Engineer: Which surface does this antibody Fv cover on its target, a transcription elongation factor?

The target sequence: MGGRKRKKVVKRVPKRLPTVFSCPECGGKAVRIDIDREAGTARVKCGRCKLEALIPISSIESAVDAYGKFIDDYYGGGKFIVQRKAAQTS

The starting heavy and light chains: VH: EVQLVQSGAEVKKPGSSVKVSCKASGGTFSNLDISWVRQAPGQGLEWMGGIRLVVDTTNYAQKFQGRVTITADESTSTAYMELSSLRSEDTAVYYCARLGISPLGGHSWGQGTLVTVSS VL: NFMLTQPHSVSESPGKTVTISCTRSSGSIGDYDVYWYQQRPGSAPTTVIYRDSERASGVPDRFSGSIDSSSNSASLTISGLKTEDEADYYCQSYDSSTKGYVFGGGTKLTVL

Backbone model:
């Protein structure tokens, strides 16, 4: 007896939601991540302080994975940061 | 611009614990990465562990795993380092510091806290 | 897990140039930025070089940093030595496996 309508429902796949992350530079909850699968990169941008990074990603990595890489890069020297505010001197 | 001010010197007996505080000012506490670094007399700098407040995670050097606890209190903008089961070789100056931070700001080291472990 | 190895001490005369090496034991020195700290007796360290080669604010241009991938090392070079340069110098880099930091053993610079 195959072809059951809903009796064998697989667990629902979560719908992709916009995810806003905390910014390590300014502390604002304003970081968005745009994945470019074709380029193999994730664009990380803070809407508050305009910190921006381009993070290399594999084809299976998610926005959460890209954020983790961004955080690791930020504290390791920020080599993928492509835009940030000028240094504070005061 | 972030300034780090530490608690005062302590004299402790072997087997006890010490908790050193590190109050941050001049920035947004919730996005700081605060490390703890010690320096025994005549010795070099030794990273003990750190807390990344933006993601609320702690990391410890293997040597100190199980003896060190790093915490933070956002309401007072203060980080803490607690070292347990003290021995005489734990006598050192303990620093809190922001390490690996962008050159856009000045570096931030606390003034150091001398912890002396003696009977 | 890696080590950063520095010479224990270096010395040179005022007006001359000294170079302090910092060699990484495993992995590539170029994977993460190298920082250099100066520590005078009785004082907390202060940063002199960020991100391999960028001088911290207020650091004279006679201080420079560089990376040599072929020897897997970083170098701090101080030209035109002055007596106030006498201090301990530490290199530091990031270890992604521990998400923590590694310091070199430190180098005592004596200016005679």
């Amino acid at each position: 007896m195959g072809g059951r309508k809903r009796k064998k429902v697989v667990k629902r796949v979560p719908k992709r939601l916009p995810t806003v992350f905390s910014c390590p530079e300014c502390g604002g909850k304003a970081v968005r991540i745009d994945i470019d699968r074709e380029a193999g990169t994730a664009r990380v941008k803070c809407g508050r302080c305009k910190l921006e990074a381009l993070i290399p990603i594999s084809s299976i990595e998610s926005a959460v994975d890209a954020y983790g890489k961004f955080i690791d890069d930020y504290y390791g020297g920020g080599k993928f940061i492509v835009q940030r505010k000028a240094a504070q001197t005061s | 611009e972030v300034q780090l001010v530490q608690s005062g010197a302590e004299v402790k007996k072997p087997g006890s614990s010490v908790k050193v505080s590190c109050k941050a000012s001049g920035g947004t506490f919730s996005n700081l990465d605060i490390s703890w670094v010690r320096q025994a007399p005549g010795q070099g700098l030794e990273w003990m562990g750190g807390i990344r407040l933006v993601v609320d995670t702690t990391n410890y050097a293997q040597k100190f795993q199980g003896r060190v606890t790093i915490t933070a209190d956002e309401s007072t903008s203060t980080a803490y380092m607690e070292l347990s089961s003290l021995r005489s070789e734990d006598t050192a100056v303990y620093y809190c510091a922001r390490l690996g931070i962008s050159p856009l700001g000045g570096h931030s080291w606390g003034q150091g806290t001398l912890v002396t472990v003696s009977s | 897990n890696f080590m950063l190895t520095q010479p224990h001490s270096v010395s040179e005369s005022p007006g001359k140039t000294v170079t302090i090496s910092c060699t990484r034991s495993s992995g590539s020195i170029g994977d993460y930025d190298v920082y250099w700290y100066q520590q005078r007796p009785g004082s907390a360290p202060t940063t002199v070089i960020y991100r391999d080669s960028e001088r911290a604010s207020g650091v004279p241009d006679r201080f420079s940093g560089s990376i040599d991938s072929s020897s897997n090392s970083a170098s701090l070079t101080i030209s035109g030595l002055k007596t106030e340069d006498e201090a301990d110098y530490y290199c530091q880099s990031y270890d992604s496996s521990t998400k923590g930091y590694v310091f070199g053993g430190g180098t005592k610079l004596t200016v005679l």

Analyst: The heavy chain covers the target's loop from Ser22 to Gly27 and the helical residues Tyr67, Ile71 and Tyr75. The light chain meets target Asp72, Gly76 and Gly77. Numbering runs sequentially along each chain. All structures and changes in binding here come from computation, not measurement.

Engineer: The parent is always the best design so far. How does a round with heavy Val54 to Trp and light Arg51 to Asp fare?

Analyst: It scores below the parent. Val54, in CDR-H2, rests against target Ser22 and Pro24, while Arg51, in CDR-L2, sits near the like-charged target Arg84. Tryptophan may be too bulky, but the variant cannot be placed reliably, so the cause is uncertain.

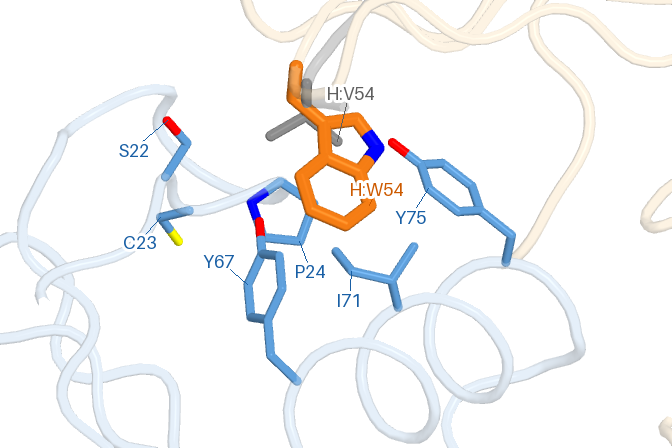
Heavy Val54 to Trp on the parent's pose near target Ser22 and Pro24, with the old side chain gray, the new orange and target residues blue. Only one of the repeated predictions is pictured each time, with dashes for its possible hydrogen bonds; the text counts only contacts that most of the models share.

Engineer: What about light Tyr32 to His, in CDR-L1?

Analyst: Predicted binding is about unchanged. Both rings lie against target Gly76, and histidine adds a hydrogen bond to its backbone without evident benefit. Tyrosine stays.

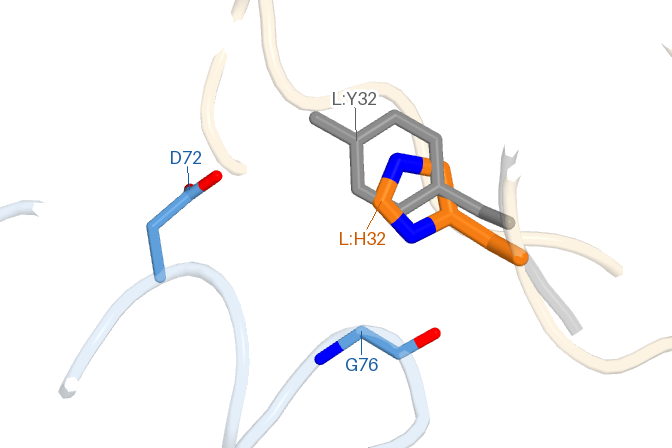
Light Tyr32 to His, with target Asp72 and Gly76.

Engineer: And heavy Pro103 to Leu with heavy Leu104 to His, in CDR-H3?

Analyst: The calculation favors the pair, and both enter the parent. Pro103 only grazes target Ala87, whereas leucine brushes target Glu25, Leu51, Ile81 and Arg84. Position 104 leaves Ala87 but stays near Glu25. Longer hydrophobic reach and a polar neighbor for the acid may help, though these contacts are faint.

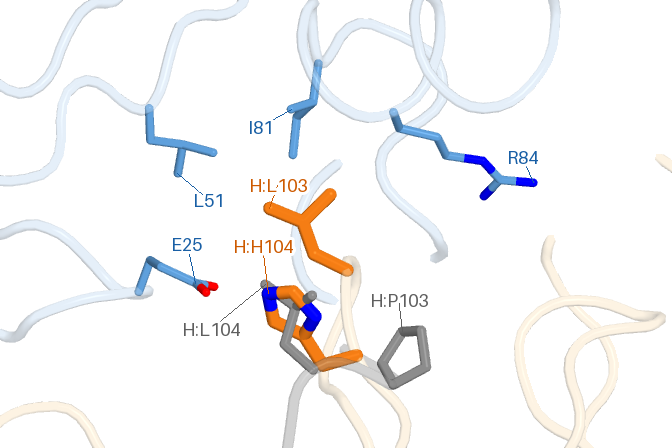
Heavy Pro103 to Leu and Leu104 to His on the new pose, with target Glu25, Leu51, Ile81 and Arg84.

Engineer: Heavy Gly100 to Ala with light Asp31 to Asn?

Analyst: They score level with the parent and are dropped. Alanine firms up glycine's marginal contact with target Tyr75, while light residue 31 skims target Lys79 either way. Contacts also appear elsewhere, without a predicted gain.

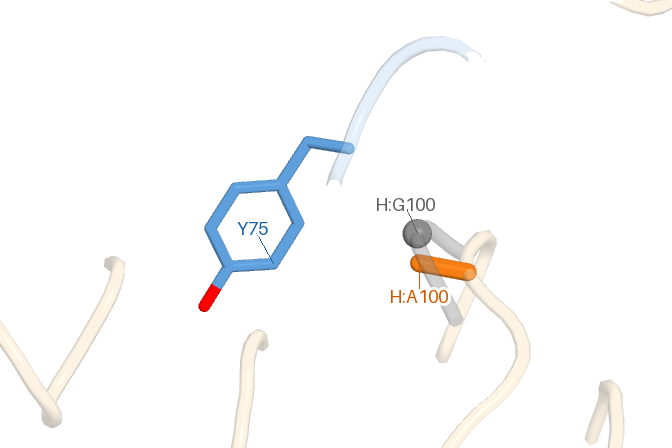
Heavy Gly100 to Ala, with target Tyr75.

Engineer: How does heavy Ser30 to Asn, in CDR-H1, do?

Analyst: It is predicted to bind more tightly and is carried forward. Neither residue holds a steady target contact. Light Asp33 and Asp52 gain salt bridges to target Lys79, so the effect may be indirect, by a route the contacts don't reveal.

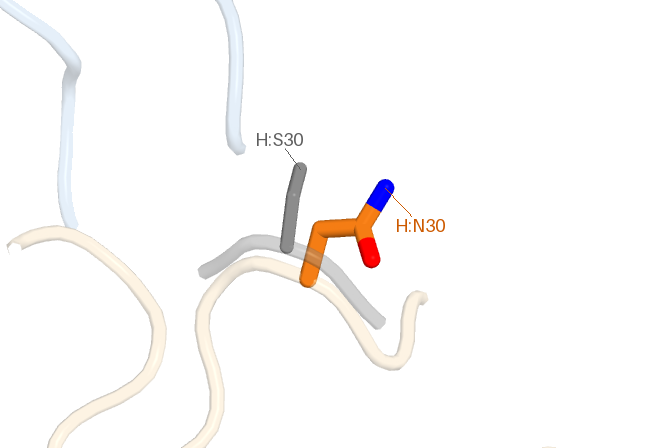
Heavy Ser30 to Asn, with no target residue close enough to draw.

Engineer: Heavy Asn31 to Val with light Glu54 to Tyr?

Analyst: The calculation strongly disfavors them. Asn31 hydrogen-bonds to the backbone of target Pro24 and Glu25 and touches Gly27. Valine has no amide and keeps only a backbone bond to target Tyr75. Light residue 54 remains at the fringe by target Gln88, so the heavy swap is the likelier cause.

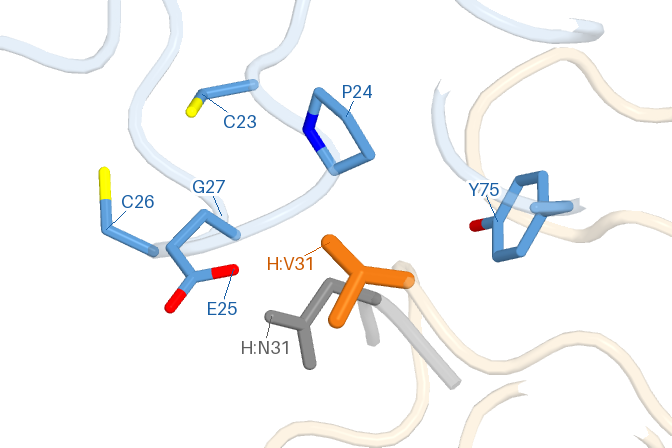
Heavy Asn31 to Val, with target Cys23 through Gly27 and Tyr75.

Engineer: What of heavy Ser102 to Ile with light Tyr94 to Val?

Analyst: That scores far below the parent. Ser102 contacts target Tyr74, and Tyr94, in CDR-L3, hydrogen-bonds to target Asp72 and leans on Gly76. Valine lacks both hydroxyl and ring, but without a dependable model of the variant, neither swap can be singled out.

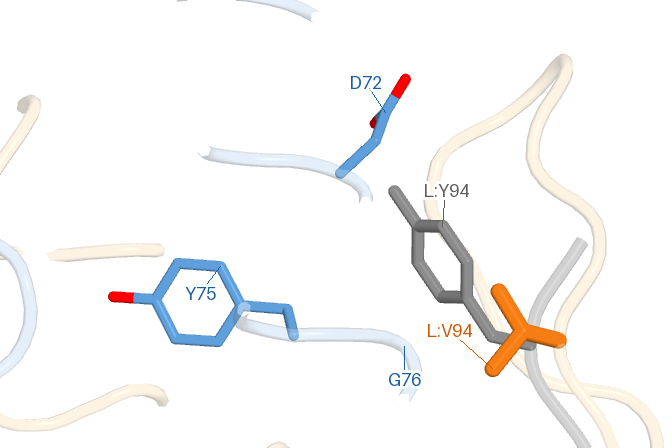
Light Tyr94 to Val on the parent's pose, with target Asp72, Tyr75 and Gly76.

Engineer: Heavy Asn31 to Leu with light Asp52 to Thr?

Analyst: These are expected to reduce affinity greatly. Leucine trades the asparagine's hydrogen bonds for contact with target Cys26, and threonine gives up the salt bridge to target Lys79. Heavy Val54 and Val55 lose some packing too. Either polar loss could matter.

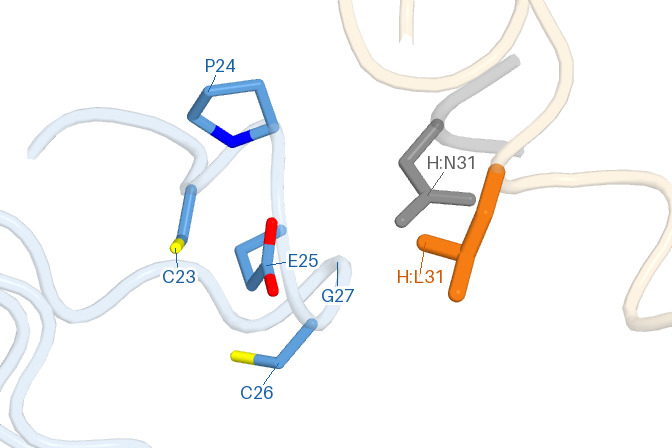
Heavy Asn31 to Leu, with target Cys23 through Gly27.

Engineer: And heavy His104 to Gly with light Tyr94 to Val?

Analyst: Predicted binding is much weaker. Glycine loses a faint contact with target Glu25, and the antibody sits differently, with Val94 against target Gly27 instead of Asp72. Two large drops now share this valine, suggesting that the tyrosine helps set the orientation.

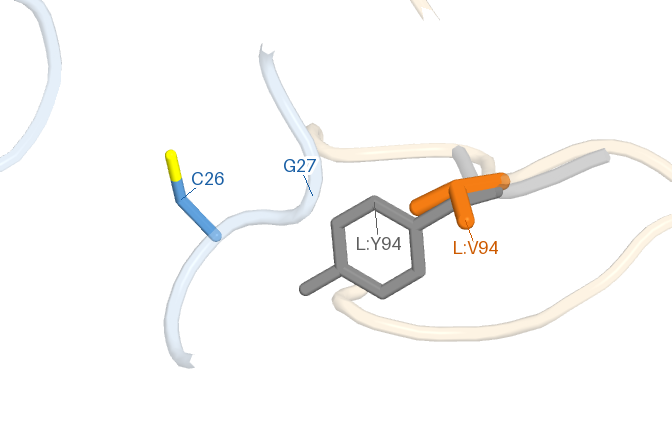
Light Tyr94 to Val on the new pose, with target Cys26 and Gly27.

Engineer: Light Gly30 to Arg with light Ser96 to Gly?

Analyst: The pair scores below the parent. Arg30 makes a backbone hydrogen bond to target Lys79, which glycine only grazes, and position 96 stays marginal to target Asp72. The contacts don't explain the drop, though a positive charge beside lysine may be costly.

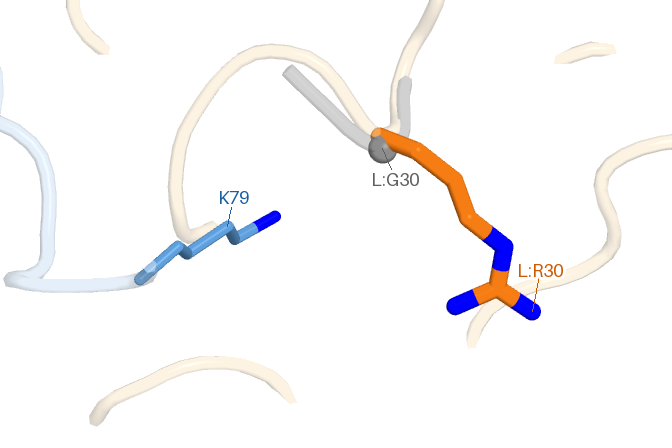
Light Gly30 to Arg, with target Lys79.

Engineer: How about heavy Leu53 to Ser with heavy Ser102 to Gly?

Analyst: They are expected to enhance affinity, and both join the parent. Position 53 has no lasting target contact either way, while Gly102 eases away from target Tyr74. Heavy Asp33 gains a hydrogen bond to target Tyr75, light Tyr32 reaches target Asp72, and heavy Val54 exchanges target Ser22 and Tyr75 for Gly27. Smaller residues may let the loops resettle, but the credit cannot be divided.

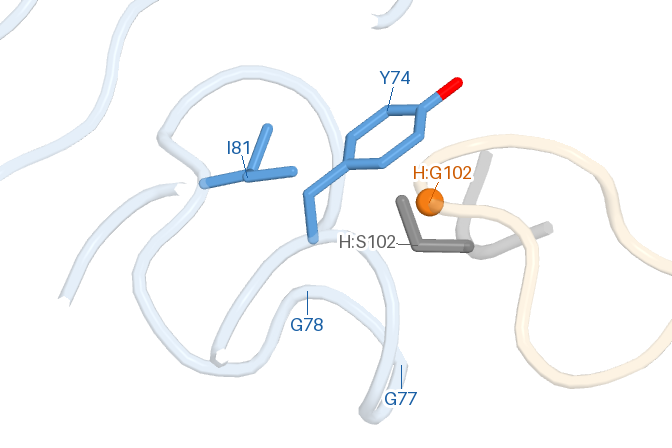
Heavy Ser102 to Gly, with target Tyr74, Gly77, Gly78 and Ile81.

Engineer: Light Tyr32 to Phe?

Analyst: The calculation has no clear preference, so the parent stands. Both rings cover target Asp72 and Gly76, which suggests the hydroxyl is dispensable.

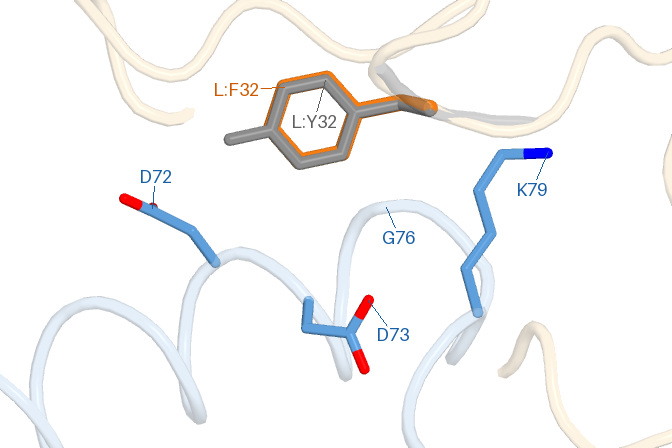
Light Tyr32 to Phe, with target Asp72, Asp73, Gly76 and Lys79.

Engineer: Light Asp52 to Trp, in CDR-L2?

Analyst: It is predicted to bind more weakly. The salt bridge to target Lys79 disappears, and tryptophan finds no stable contact. Light Asp33 also loses its bridges to target Lys79 and Arg84, so Asp52 seems to support a network of charges.

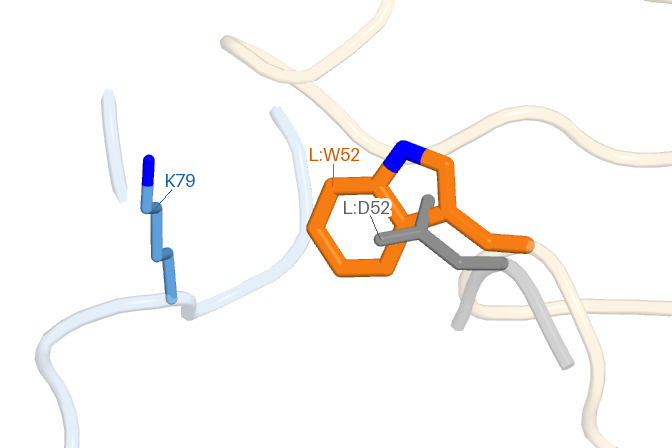
Light Asp52 to Trp, with target Lys79.

Engineer: And light Asp52 to Ala with light Ser96 to Asn?

Analyst: This round scores far below the parent. The same bridges vanish, while Asn96 touches target Asp72 as serine does. Since small and large replacements both break the network, the missing charge is a likely cause, though Asn96 may contribute.

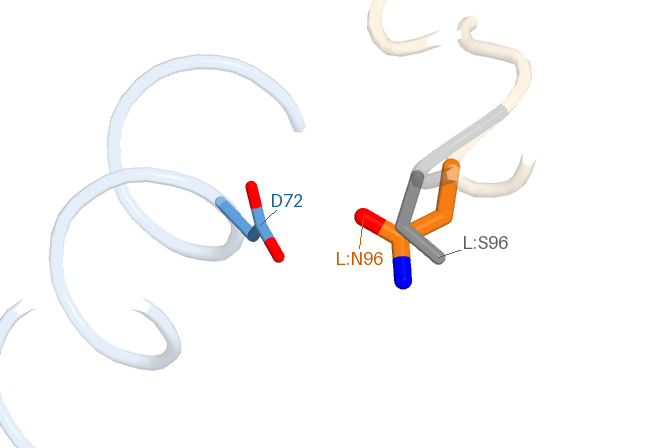
Light Ser96 to Asn, with target Asp72.

Engineer: Heavy Gly102 to Ile with light Asp33 to Glu?

Analyst: Expected affinity is about the same, and neither is kept. Isoleucine presses closer to target Tyr74 and Gly77. Glu33 retains the backbone bond to target Gly76, but the salt bridges from light 33 and 52 are lost. New hydrogen bonds from light Gly30 and Arg51 to target Gly77 through Lys79 may compensate.

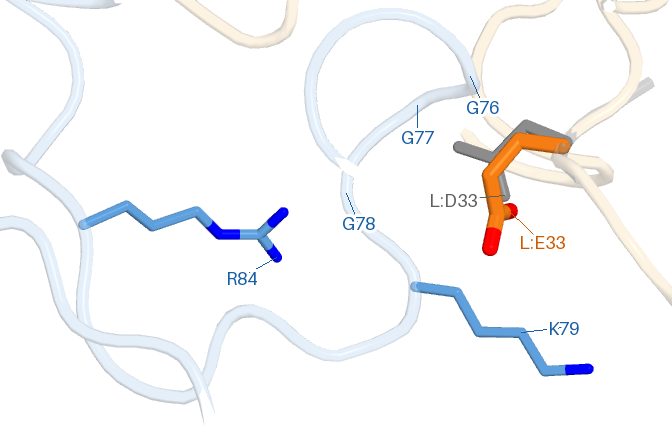
Light Asp33 to Glu, with target Gly76 through Lys79 and Arg84.

Engineer: What about heavy Asn30 to Ser with light Ser96 to Lys?

Analyst: They are disfavored by the calculation. In this parent Asn30 touches target Cys26, a contact serine loses. Lys96 scarcely meets target Asp72 despite its opposite charge, whereas Ser96 sits against it. This fits the earlier preference for Asn30 without isolating it.

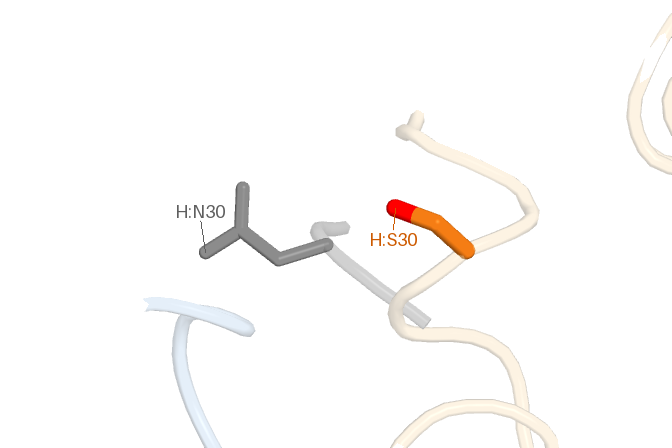
Heavy Asn30 to Ser on the new pose, with no target residue close enough to draw.

Engineer: Heavy Gly102 to Ala with light Arg51 to Gln?

Analyst: They score about even with the parent, which stays. Alanine adds packing against target Tyr74. Glutamine keeps the contact with target Arg84 while removing the like charge, so that repulsion appears to cost little.

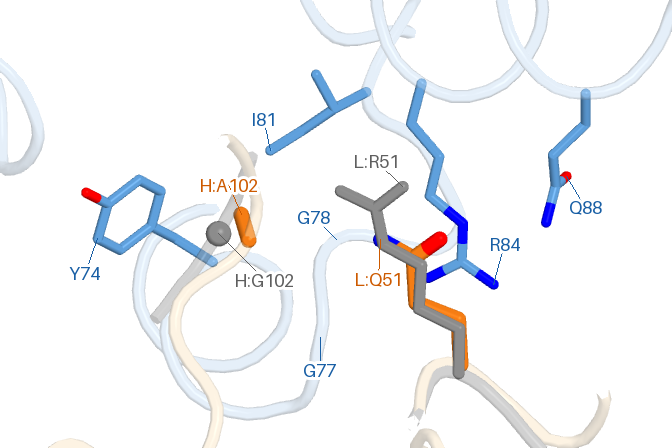
Light Arg51 to Gln and heavy Gly102 to Ala, with target Tyr74, Gly77, Ile81 and Arg84.

Engineer: Which design is best overall?

Analyst: The one carrying heavy Ser30 to Asn, Leu53 to Ser, Ser102 to Gly, Pro103 to Leu and Leu104 to His, with the light chain unchanged. It scores far above the start, and its interface is modelled with confidence.

Its sequences: VH: EVQLVQSGAEVKKPGSSVKVSCKASGGTFNNLDISWVRQAPGQGLEWMGGIRSVVDTTNYAQKFQGRVTITADESTSTAYMELSSLRSEDTAVYYCARLGIGLHGGHSWGQGTLVTVSS VL: NFMLTQPHSVSESPGKTVTISCTRSSGSIGDYDVYWYQQRPGSAPTTVIYRDSERASGVPDRFSGSIDSSSNSASLTISGLKTEDEADYYCQSYDSSTKGYVFGGGTKLTVL

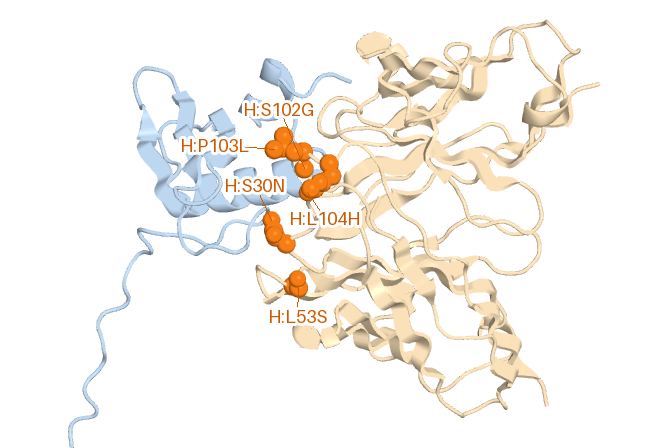
The final complex, target pale blue and binder pale orange, with side chains that differ from the start as orange spheres.

Engineer: What does this target want from a binder?

Analyst: The predictions favor well-placed polar groups: an amide at heavy 31 for the target's Pro24 backbone, tyrosine at light 94 for target Asp72, and aspartate at light 52 for target Lys79. Light Lys99 also pairs with Asp72, and heavy Asp33 and Arg52 meet target Tyr75, though no round tests those three.

Around that core, the calculation prefers heavy Asn30 near target Cys26, small residues at heavy 53 and 102 as a pair, and hydrophobic heavy Leu103 against target Leu51 and Ile81 together with heavy His104, which hydrogen-bonds to target Glu25. Light 32 accepts other rings, and heavy 102 tolerates larger residues in some combinations. The predictions argue against aliphatic side chains at heavy 31, valine at light 94, and removing the charge at light 52.